# Side-chain changes in a minibinder for enterobactin synthase component D

Enterobactin synthase component D of the Enterobacteriaceae is an enzyme needed to make the iron scavenger enterobactin. The site studied here was a largely hydrophobic stretch of β-sheet and its adjoining loops, which a 91-residue minibinder met with a paired strand and two helices.

Target sequence: MPAIGELRQPVWPAEVYGSISHCGTTALAVVSRQPIGIDIEEIFSVQTARELTDNIITPAEHERLADCGLAFSLALTLAFSAKESAFKASEIQTDAGFLDYQIISWNKQQVIIHRENEMFAVHWQIKEKIVITLCQHD

Starting binder sequence: MKLVKRLERGDYIVNIYQDGDDIAIAARRKGEKRLVPIVLSNFGSAEENPDIVEKFVEYAIKQLRKIESREPSYEDEEEFLEDVLELLRRQ

No binder was made or assayed, and all structures and binding effects were predicted. Each candidate was derived from, and compared with, the baseline, meaning the best design up to that point.

## 1. Leu87Phe

Leu87, in the binder's second helix, lay against target His123, Trp124, Ile132 and Leu134. The predicted grip of the Leu87Phe variant loosened, and the change was dropped. The variant could not be placed reliably, perhaps because the ring was too bulky for this site.

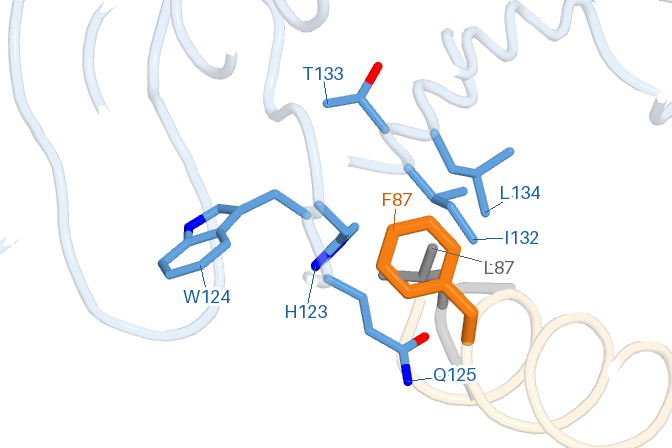
Leu87Phe (old side chain gray, new orange) beside target His123, Trp124, Ile132 and Leu134 (blue). Only one of the repeated predictions is pictured each time, with dashes for its possible hydrogen bonds; the discussion ignores those that don't recur across predictions.

## 2. Lys55Glu

Lys55, in the binder's first helix, only grazed target Pro13. Computed binding strength for Lys55Glu seemed level with the baseline, which was retained. Glutamate made equally little contact, suggesting that charge mattered little here, although binder Leu88 now reached target Val30.

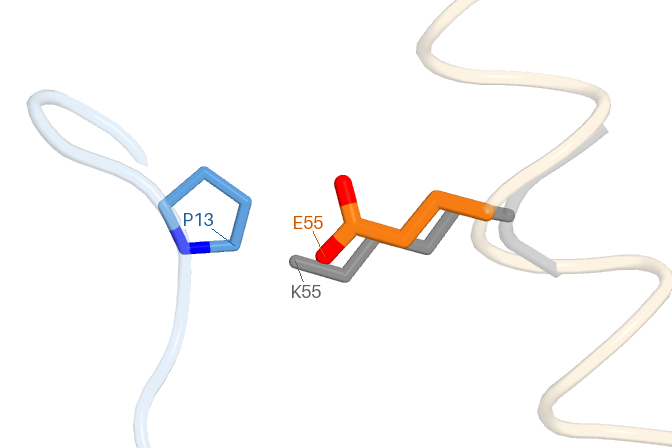
Lys55Glu beside target Pro13.

## 3. Tyr59Phe

Tyr59, also in the first helix, brushed target Ile20. Checked in silico, Tyr59Phe looked like an upgrade and became the baseline. Phenylalanine settled against target Pro10 and Trp12, while binder Gln63 met target Ile20. Removing the hydroxyl probably suited the ring to this nonpolar patch.

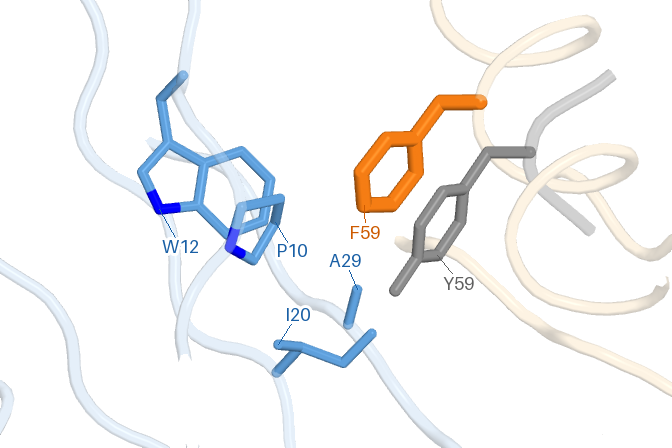
Tyr59Phe with target Pro10, Trp12, Ile20 and Ala29.

## 4. Phe43Tyr

Binder loop residue Phe43 rested on target Val16, Val31, Ser32 and Arg33. The modelled grip of the Phe43Tyr variant loosened, so phenylalanine stayed. Tyrosine lost the Val16 contact, although the backbone of binder Asn42 gained a hydrogen bond to target Arg33. The hydroxyl may have been poorly accommodated beside the valine.

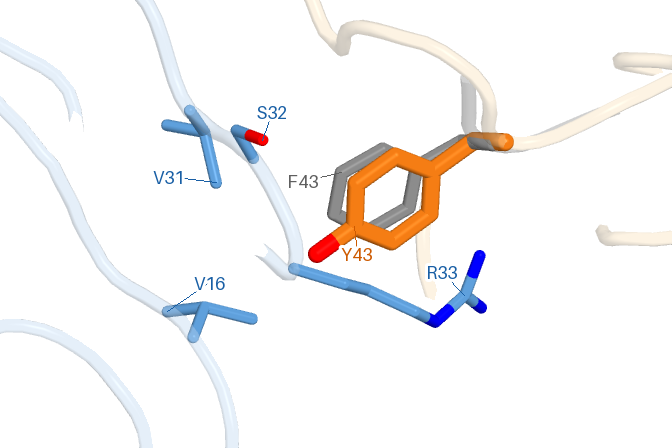
Phe43Tyr with target Val16, Val31, Ser32 and Arg33.

## 5. Leu40Asp and Phe80Trp

Leu40, on the binder's pairing strand, touched target Val31, and Phe80, in its second helix, touched target Thr26. Predicted binding strength with Leu40Asp and Phe80Trp seemed far lower than for the baseline, and both were discarded. No dependable bound arrangement emerged. A charge against valine, crowding by tryptophan, or both could have been responsible.

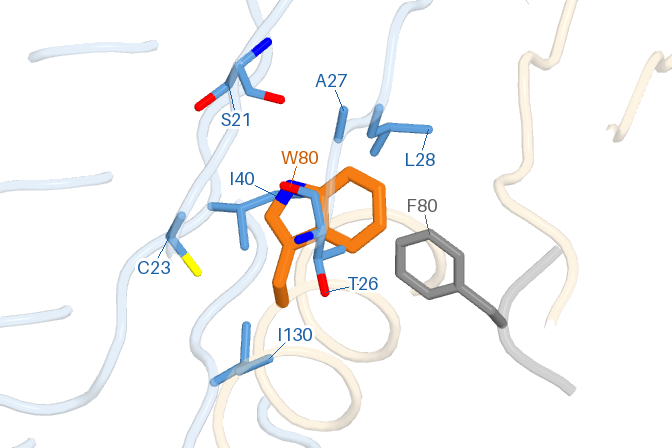
Phe80Trp, superimposed on the baseline pose, with target Thr26, Ala27, Leu28 and Ile40.

## 6. Gln63Phe and Arg90Ser

Gln63, in the first helix, contacted target Ile20, while Arg90, in the second, leaned on target His123 and made a backbone hydrogen bond to it. In silico, Gln63Phe with Arg90Ser looked like a downgrade, and neither was kept. Both new residues preserved these contacts, and the backbone of binder Ser73 gained a hydrogen bond to target Thr26. The contacts neither explained the loss nor singled out either change.

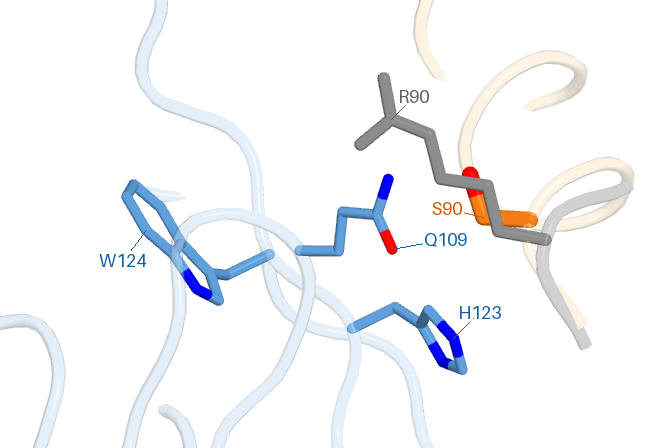
Arg90Ser with target Gln109, His123 and Trp124.

## 7. Asn42Asp

Asn42, in a binder loop, scarcely reached target Arg33. The predicted grip of the Asn42Asp variant neither tightened nor loosened, and the baseline stood. Aspartate remained peripheral, apparently too loosely associated with the arginine to profit from its charge.

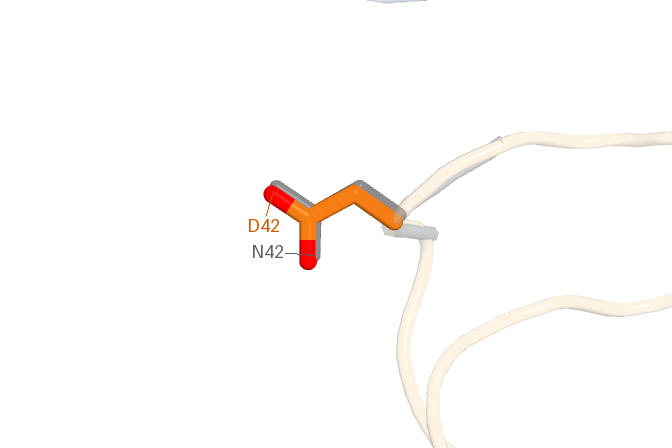
Asn42Asp, with no target residue near enough to be drawn.

## 8. Lys55Glu and Phe80Ala

In the baseline, binder Lys55 had no persistent target contact, and binder Phe80 lay on target Thr26. Computed binding strength with Lys55Glu and Phe80Ala seemed far higher, and both were carried forward. Glu55 met target Pro13, whereas Ala80 only skimmed target Leu28. Binder Leu35 gained backbone hydrogen bonds with target Thr25 and Ala27, and binder Pro37 reached target Thr26. Binder Glu71 and Tyr74 lost contacts with target Thr25 and Lys127, respectively.

Because Lys55Glu alone had been neutral on an earlier baseline, Phe80Ala was the likelier cause. Removing the ring may have made room for longer strand pairing.

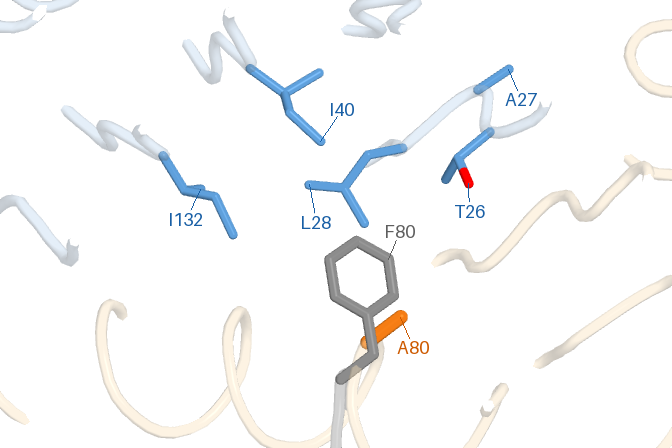
Phe80Ala with target Thr26, Ala27, Leu28, Ile40 and Ile132.

## 9. Gln63Glu

Binder Gln63 still rested on target Ile20. Checked in silico, Gln63Glu looked like an upgrade and joined the baseline. Glutamate kept the same contact, so packing did not explain the gain. Attraction to nearby target Arg8 was possible, though no salt bridge was seen.

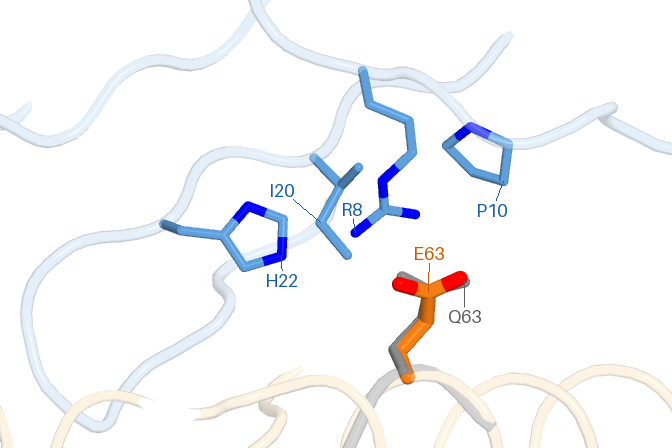
Gln63Glu with target Arg8, Pro10, Ile20 and His22.

## 10. Leu35Tyr

Leu35, on the binder's strand, paired through its backbone with target Thr25 and Ala27. The modelled grip of the Leu35Tyr variant loosened greatly, and leucine was retained. Tyrosine held no lasting contact, and despite some new contacts elsewhere, binder Lys33 and Ile67 lost theirs with target Thr25 and Ala27, respectively. The rigid ring probably displaced this end of the strand.

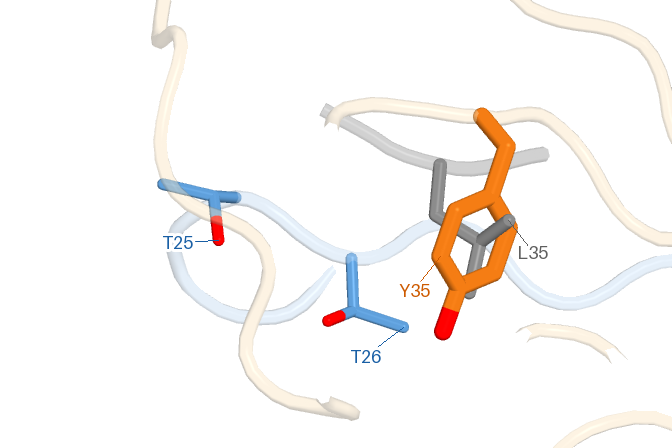
Leu35Tyr beside target Thr25 and Thr26.

## 11. Arg90Thr

Binder Arg90 engaged target His123 and hydrogen-bonded to the backbone of target Trp124. Predicted binding strength for Arg90Thr seemed level with the baseline, which was kept. Threonine held His123 but lost Trp124, and binder Gln91 lost some contact with target His123 and Gln136. These terminal interactions appeared dispensable.

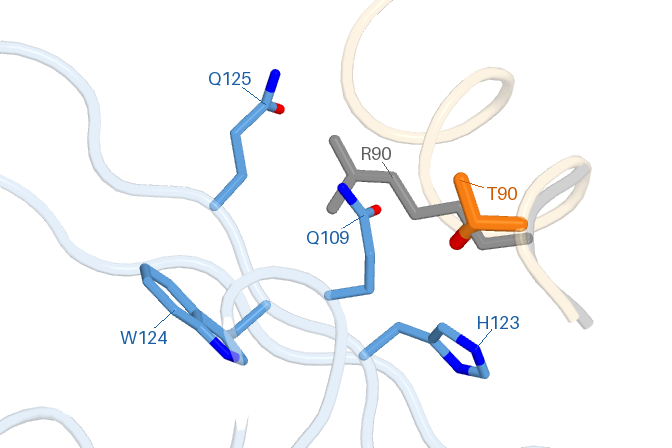
Arg90Thr with target Gln109, His123, Trp124 and Gln125.

## 12. Phe59Leu

Binder Phe59 covered target Pro10, Trp12 and Ile20. In silico, Phe59Leu looked like an even exchange and was not adopted. Leucine kept Pro10 and Trp12 but not Ile20, while binder Glu63 also reached target Pro10. The position seemed to need a nonpolar side chain, though not necessarily a ring.

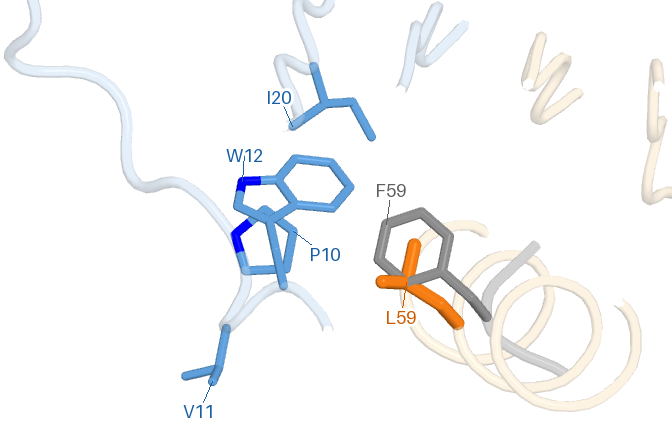
Phe59Leu with target Pro10, Val11, Trp12 and Ile20.

## 13. Ser73Met

Binder loop residue Ser73 sat against target Cys23, hydrogen-bonding to its backbone and to target Thr26. The predicted grip of the Ser73Met variant loosened, so serine stayed. Methionine touched target Cys23 and Gly24 but made neither bond, and binder Tyr74 left target Ile40. Nonpolar contact apparently could not replace the hydroxyl's bonds.

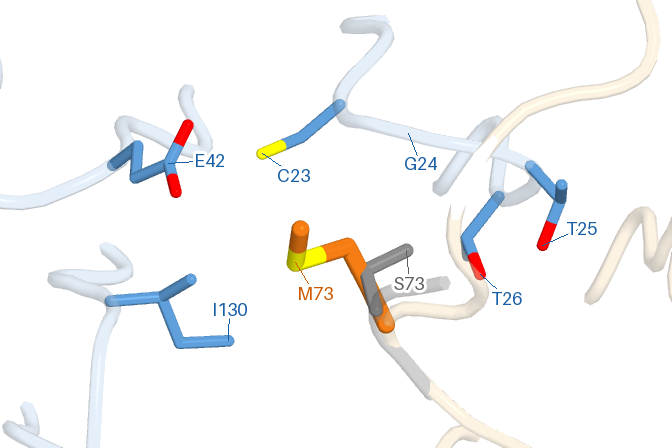
Ser73Met with target Cys23, Gly24, Thr25 and Thr26.

## 14. Leu35Met

Binder Leu35 contributed backbone hydrogen bonds to target Thr25 and Ala27. Computed binding strength for Leu35Met seemed level with the baseline, which remained in place. Methionine kept both bonds and touched target Thr26, although binder Lys33 lost its bond to target Thr25. Unlike tyrosine, a flexible chain seemed compatible with the pairing.

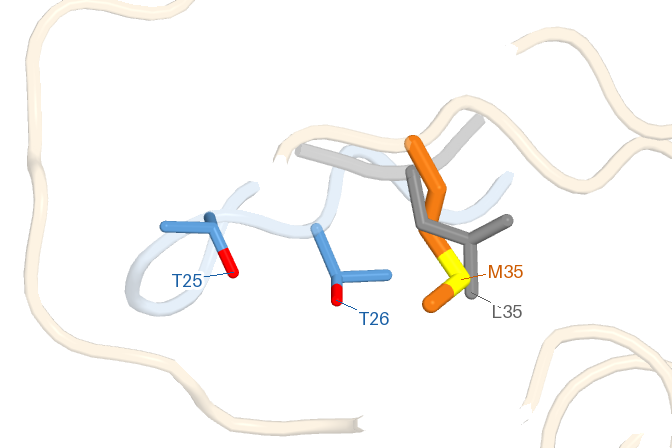
Leu35Met beside target Thr25 and Thr26.

## 15. Phe56Ile and Ile67Thr

Phe56, in the first helix, lay on target Trp12, Pro13 and Val31, and binder loop residue Ile67 on target Thr25 and Ala27. Checked in silico, Phe56Ile with Ile67Thr looked like a large downgrade, and both were rejected. Ile56 kept only Pro13, Thr67 made no sustained contact, and binder Leu35 lost its bond to target Thr25. Reduced hydrophobic coverage was the likely cause, but the two changes could not be separated.

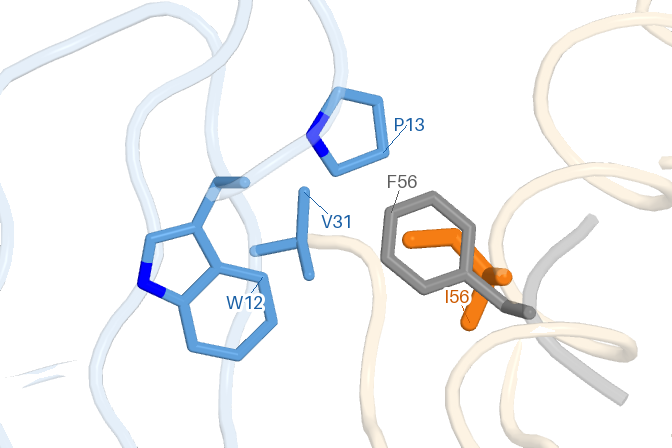
Phe56Ile with target Trp12, Pro13 and Val31.

## 16. Ser73Asp

Binder Ser73 linked target Cys23 and Thr26 through hydrogen bonds. The modelled grip of the Ser73Asp variant loosened greatly, and the change was dropped. Aspartate still contacted Thr26 but left Cys23 and lay close to target Glu42, while binder Leu35 lost its strand pairing. Repulsion between the carboxylates may have shifted both loop and strand.

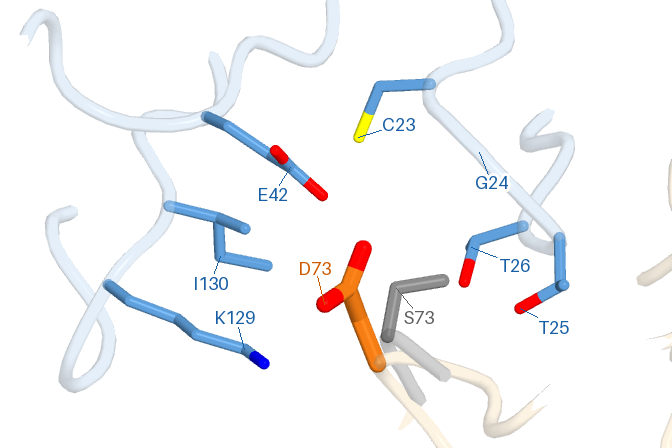
Ser73Asp with target Cys23, Thr25, Thr26 and Glu42.

## The final design and the target's preferences

Candidate 9 was the best design, carrying Lys55Glu, Tyr59Phe, Gln63Glu and Phe80Ala. It was predicted to bind far better than the starting design, and its interface was modelled with confidence.

Final binder sequence: MKLVKRLERGDYIVNIYQDGDDIAIAARRKGEKRLVPIVLSNFGSAEENPDIVEEFVEFAIKELRKIESREPSYEDEEEALEDVLELLRRQ

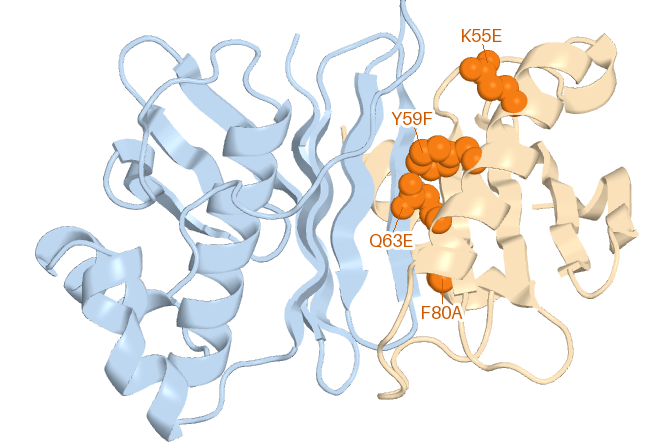
The final complex, with the target pale blue, the binder pale orange and the changed side chains as orange spheres.

The predictions favored a binder strand that paired through the backbones of positions 35, 37, 39 and 41 with target Thr25, Ala27, Ala29 and Val31. Leucine or methionine suited position 35, and a small residue at 80 probably left room for this pairing.

Around the strand, the favored binder placed nonpolar side chains on nonpolar patches: phenylalanine at 43 and 56, phenylalanine or leucine at 59, isoleucine at 67, and leucine at 40 and 87. The evidence for 40, 56 and 67 came only from paired changes. Serine was preferred at 73 and glutamate at 63, while binder Glu79 and Asp83, never varied, formed salt bridges with target Lys127. Positions 42, 55 and 90 tolerated the single changes tried.

The predictions disfavored tyrosine at 35, 43 and 59, phenylalanine at 87, and methionine at 73 or, more strongly, an acid there beside target Glu42.